The target is an SRPBCC domain-containing protein from a Bacteroidota bacterium, possibly a single domain of it.

Target sequence: MDSNADKEVNIVRIFDAPRELVFKAWTNPEHLKNWYAPQTCKTTIYKFEFKPGGIFHHEVRSTHGGCIFMGEFLEIIEKEKIVYVLRFCDENGKIISASDAQMKGPDETTVTITFEDSEKKTKLTLHQTISEEFAKNEGSYNGWLEILDNLEESIKQN

Starting minibinder sequence: SETSREVFRLRQKTLDLQDRADRVEKLSREEQLKFREEVEELIGEVEEALGKPGLSPKNRKKLEMIRDVLLVFFKRVSKALAAS

Nothing here was tested in an assay, and all structures and effects on binding are a model's predictions.

The first candidate combines M65Q and I66L in the binder's third helix and is predicted to bind far better than the start. Met65 rests against target Gln39 and Thr40, whereas Gln65 only grazes these residues and Glu146. Position 66 brushes Gln39 with either side chain. Elsewhere, binder Lys62 gains a salt bridge to target Asp149, Phe8 reaches Ser154 and Arg11 reaches Asn150, while Arg5 draws away from Gln157. The benefit may come from a small resettling of the binder, though neither mutation can be credited alone. This candidate becomes the baseline, the design on which further mutations are made.

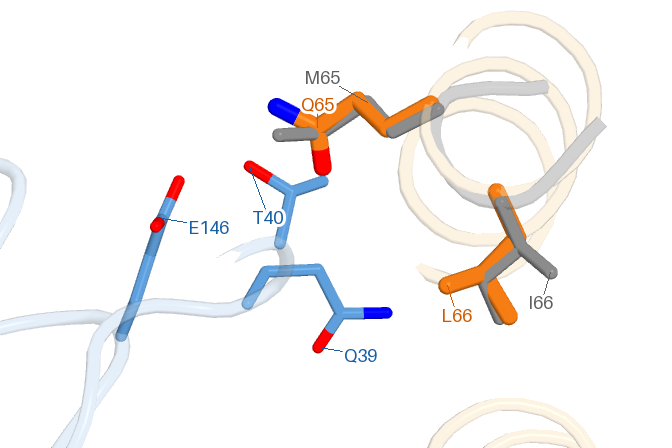
M65Q and I66L near target Gln39, Thr40 and Glu146, with old side chains in gray, new ones in orange and target residues in blue. The close-ups each come from a single predicted structure, whose polar contacts are dashed; the description keeps to bonds found in a majority of the models.

V7T, Q65Y and R76F together rank far worse, and the model cannot place the binder reliably. In the baseline, binder Arg76 hydrogen-bonds to the backbone of target Thr63, which a phenylalanine side chain cannot do. Val7 and Gln65 only skim Gln39, although tyrosine at 65 might crowd that loop.

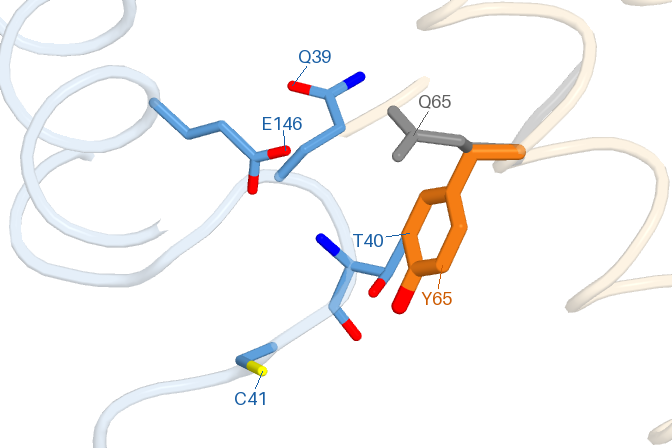
Q65Y laid onto the baseline pose, beside target Gln39, Thr40, Cys41 and Glu146.

For S4L with Q12H, both in the first helix, the predicted effect is strongly negative. No dependable pose emerges. Binder Ser4 lies at the margin near target Glu153, while Gln12 hydrogen-bonds to Asn34. A shorter, stiffer histidine may miss that partner, but the leucine could also contribute.

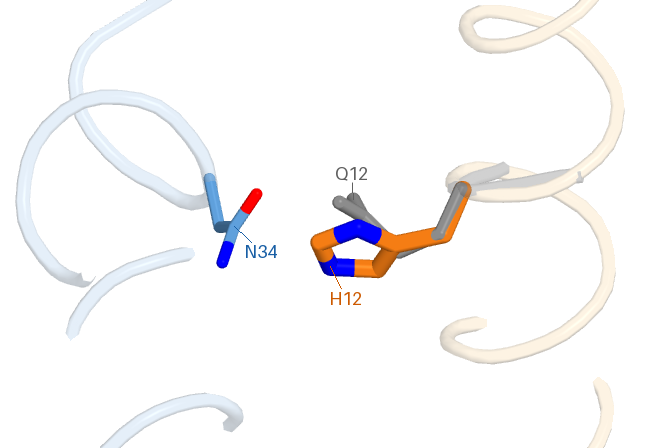
Q12H on the baseline pose, with target Asn34.

V72T, in the third helix, is computed to be unfavorable. Threonine still lies against target Thr63, as valine does, but binder Arg76 loses its hydrogen bond to that residue's backbone. Since the two side chains are similar in shape, replacing a methyl with a hydroxyl suggests that this contact prefers a nonpolar surface.

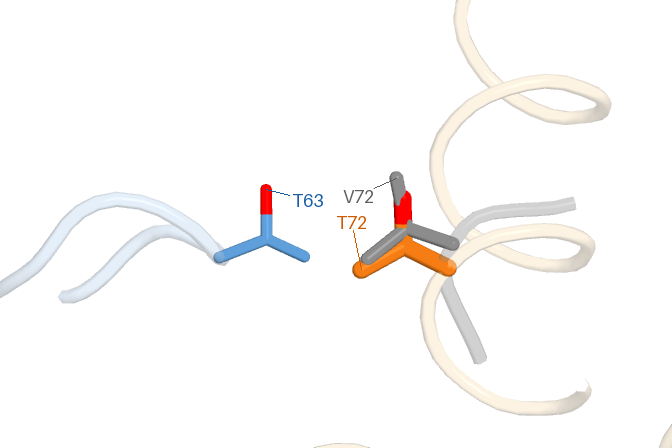
V72T next to target Thr63.

The candidate carrying S4D, L66M and V72I ranks far below the baseline. Its placement is uncertain, so explanations are tentative. Binder Asp4 would put a negative charge near target Glu153, and Ile72 would add bulk where valine already meets Thr63. Position 66 has only a glancing contact with Gln39 to lose.

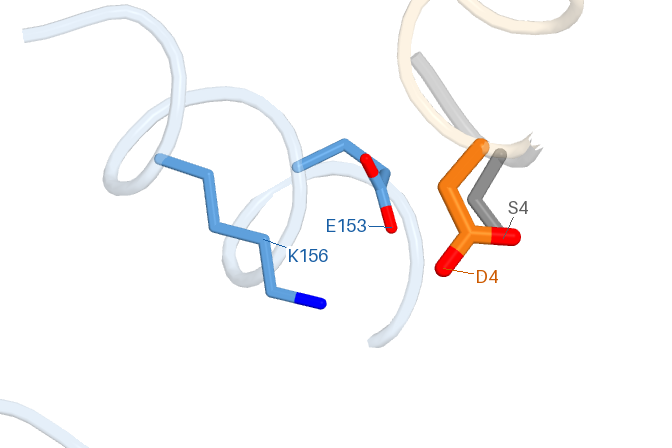
S4D overlaid on the baseline pose, near target Glu153 and Lys156.

With R11E and V69Y, the binder is predicted to bind much worse, and no convincing complex forms. Arg11, in the first helix, hydrogen-bonds to the backbone of target Asn34, Ala37, Pro38, Gln39 and Cys41. Its guanidinium group suits backbone carbonyl oxygens, to which glutamate cannot donate hydrogen bonds. Tyrosine may also be too large for the place Val69 occupies against target Thr40.

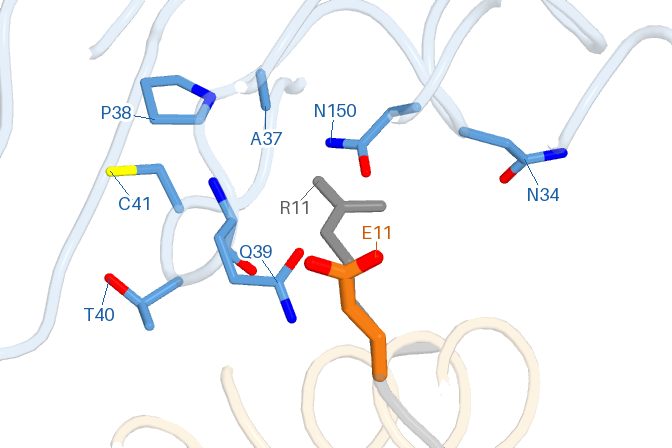
R11E on the baseline pose, among target Asn34, Ala37 to Cys41, and Asn150.

R5Q, R11L and L15I are jointly computed to be highly unfavorable. The pose is again unresolved. Leucine at binder position 11 offers no polar group to the target loop, making it the likeliest cause. Arg5 has only faint contact with target Glu153 and Gln157, and isoleucine changes the shape of the side chain lying on Cys41 and Lys42.

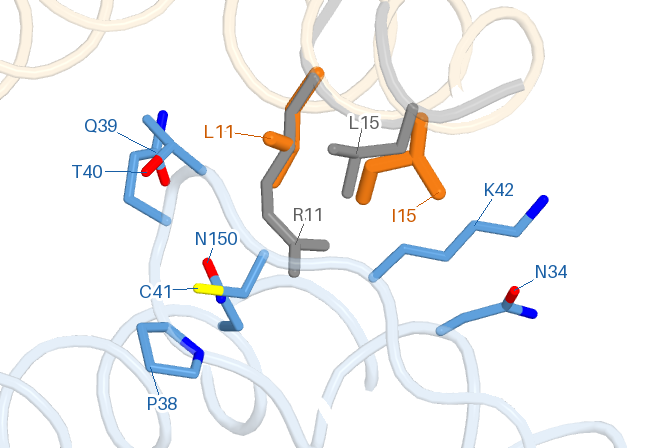
R11L and L15I laid onto the baseline pose, with target Asn34, Pro38 to Lys42, and Asn150.

Pairing R5K with R11N also ranks far worse, without a trustworthy pose. Lysine preserves the charge at binder position 5. Asparagine can donate hydrogen bonds, but it is neutral and probably too short to span the target backbone as Arg11 does, so polarity alone seems insufficient.

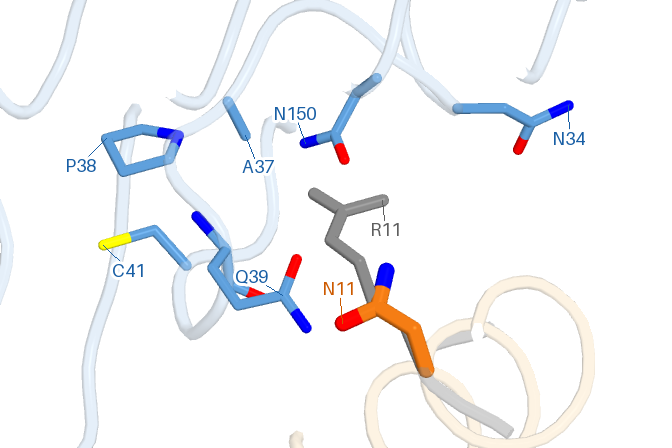
R11N on the baseline pose, facing target Asn34, Ala37, Pro38, Gln39, Cys41 and Asn150.

F8A alone has a large negative predicted effect. In the baseline, this first-helix ring covers target Asn150, Glu153, Ser154 and Gln157, and with alanine the model no longer settles on a binding mode. Although these helical target residues are polar, they appear to form a shelf that needs a broad side chain.

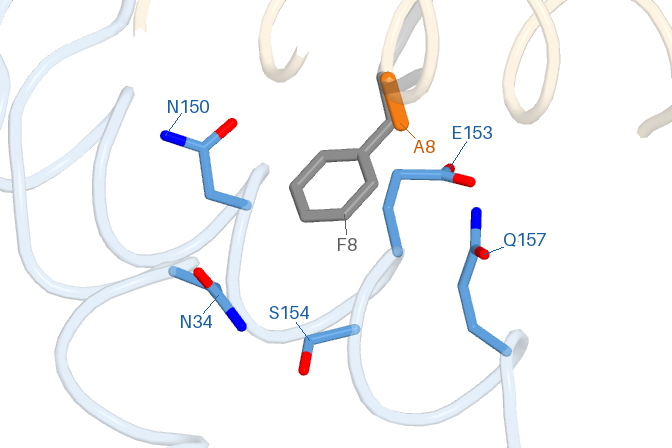
F8A overlaid on the baseline pose, with target Asn34, Asn150, Glu153, Ser154 and Gln157.

The combination of R5Y, L15K and D19G is predicted to bind far worse. Its pose is too uncertain to read. Glycine removes binder Asp19's salt bridges to target Lys42 and Arg61 and may loosen the first helix, while Lys15 would bring positive charge beside Lys42. The part played by Tyr5 at the interface edge is unclear.

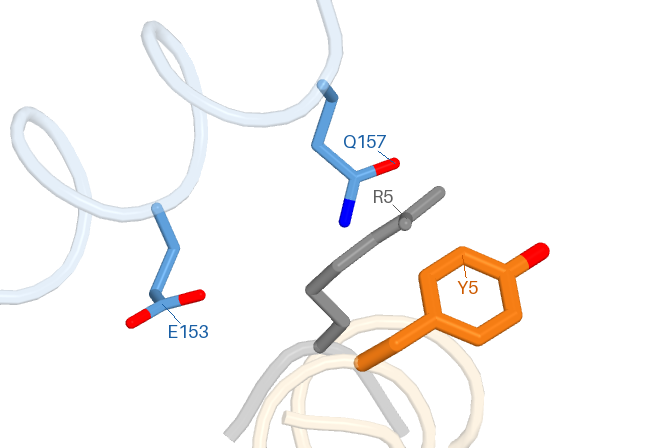
R5Y on the baseline pose, near target Glu153 and Gln157.

Q12A, L15E and V69I rank much worse as a set and yield no credible placement. Alanine gives up binder Gln12's hydrogen bond to target Asn34, and isoleucine enlarges the side chain against Thr40. Glu15 might pair with target Lys42, but it replaces a nonpolar contact with a charge that could be costly to bury.

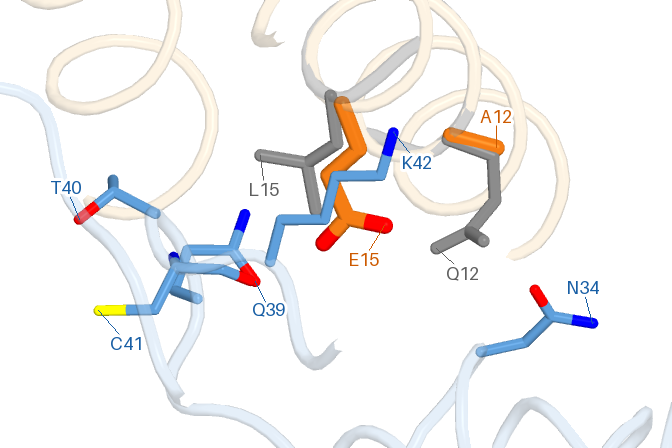
L15E and Q12A laid onto the baseline pose, with target Asn34 and Gln39 to Lys42.

F73V, in the third helix, is computed to be strongly unfavorable. Phenylalanine leans on target Thr63, whereas valine keeps no lasting target contact. The first helix is affected too: Gln12 loses its bond to Asn34, Leu15 leaves Lys42, and Asp19 loses its salt bridge to Arg61 while settling against Lys42. The ring may therefore help hold the binder's helices in position.

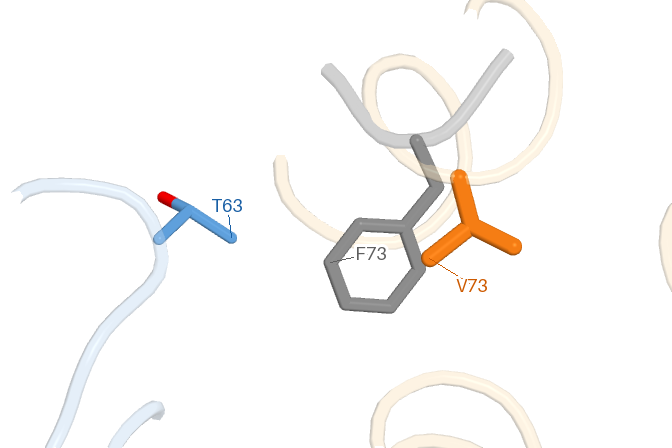
F73V beside target Thr63.

Q18F, in the first helix, ranks better than the baseline. Glutamine only brushes target Lys42, Arg61, Ser62 and Thr63, while phenylalanine sits firmly against them, plausibly using the hydrocarbon portions of their side chains. Binder Val69 also reaches Thr63. The gain comes despite the loss of Arg11's bond to Cys41, Asp19's salt bridge to Lys42 and Phe73's contact with Thr63. Phe18 joins Gln65 and Leu66 in the baseline.

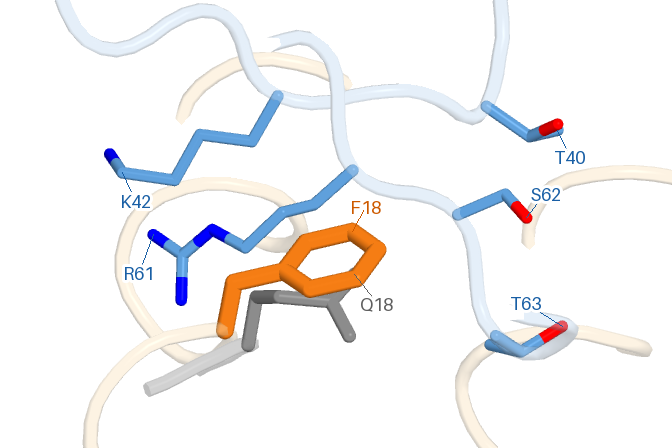
Q18F among target Thr40, Lys42, Arg61, Ser62 and Thr63.

For R11S, K62E and V69K, the predicted effect is sharply negative. The binder cannot be placed with confidence. Serine is probably too short to replace Arg11's backbone bonds, consistent with the other substitutions there. Glu62 reverses a charge lying against target Gln39 and near Asp149, and Lys69 puts a charge where valine meets Thr40 and Thr63.

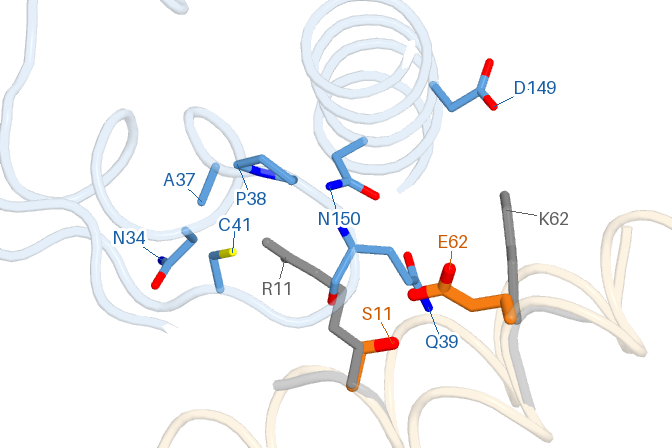
R11S and K62E on the baseline pose, with target Asn34, Ala37, Pro38, Gln39, Cys41, Asp149 and Asn150.

With R5Q, L15V and S78N, the design is predicted to bind better. Where binder Arg5 makes only fleeting contact, Gln5 hydrogen-bonds to the side chain and backbone of target Glu153 and rests on Lys156. Val15 keeps leucine's contact with Lys42 but leaves Cys41, perhaps making room for Phe18, which now extends to Thr40 and Cys41. Arg11 regains its bond to Cys41 and loses that to Ala37, and Gln12 trades its earlier bond to Asn34 for one to that residue's backbone. Position 78 has no stable target contact before or after.

The individual contributions are not separated, but the result suggests that R5Q was not the main problem when it accompanied R11L and L15I. All three mutations are retained.

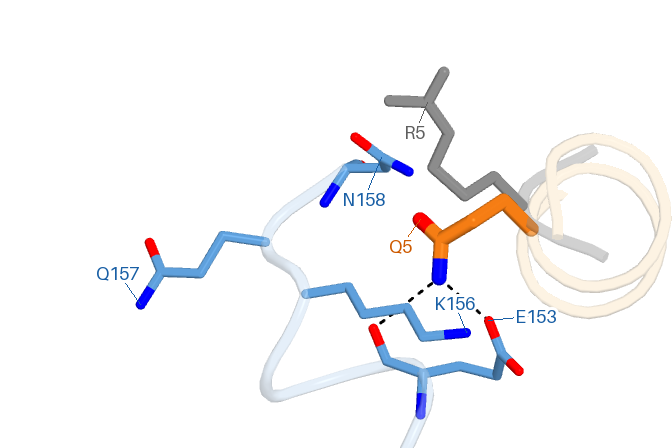
R5Q near target Glu153, Lys156, Gln157 and Asn158.

This candidate is the best overall. It carries R5Q, L15V, Q18F, M65Q, I66L and S78N, has a confidently modelled interface, and ranks far better than the start.

Final minibinder sequence: SETSQEVFRLRQKTVDLFDRADRVEKLSREEQLKFREEVEELIGEVEEALGKPGLSPKNRKKLEQLRDVLLVFFKRVNKALAAS

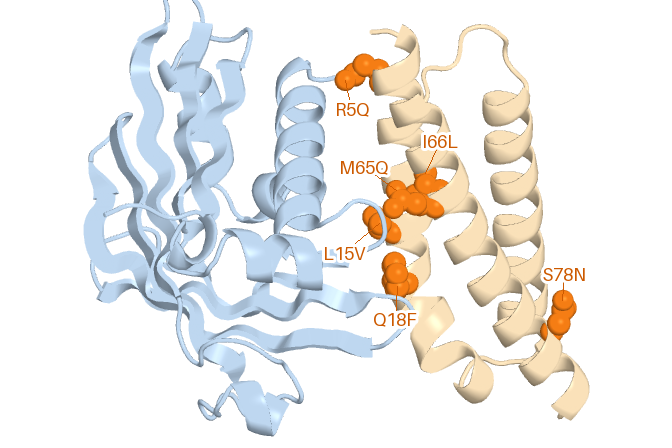
The final complex, with the target in pale blue, the binder in pale orange and side chains that differ from the start as orange spheres.

The predictions favor a binder that offers arginine at position 11 to the target backbone between Asn34 and Cys41, flanked by aromatic rings. Phe8 covers the target helix around Asn150 to Ser154, and Phe18 lies between the Thr40 to Lys42 stretch and Ser62 and Thr63. Phe73 is also worth keeping, perhaps as structural support. Compact nonpolar residues suit positions 15, 69 and 72, against target Lys42, Thr40 and Thr63.

Around these, the favored design uses glutamines at 5, 12 and 65 to meet target Glu153, Asn34 and Gln39. Binder Asp19 and Asp22 pair with target Arg61, Lys58 and Lys62 pair with Asp149, and Arg76 bonds to the Thr63 backbone. Single mutations argue against shrinking Phe8 or Phe73 and against a hydroxyl at 72. Combined mutations argue, less directly, against replacing Arg11, placing charges at 15 or 69, or removing the polar partners at 12, 19 and 76.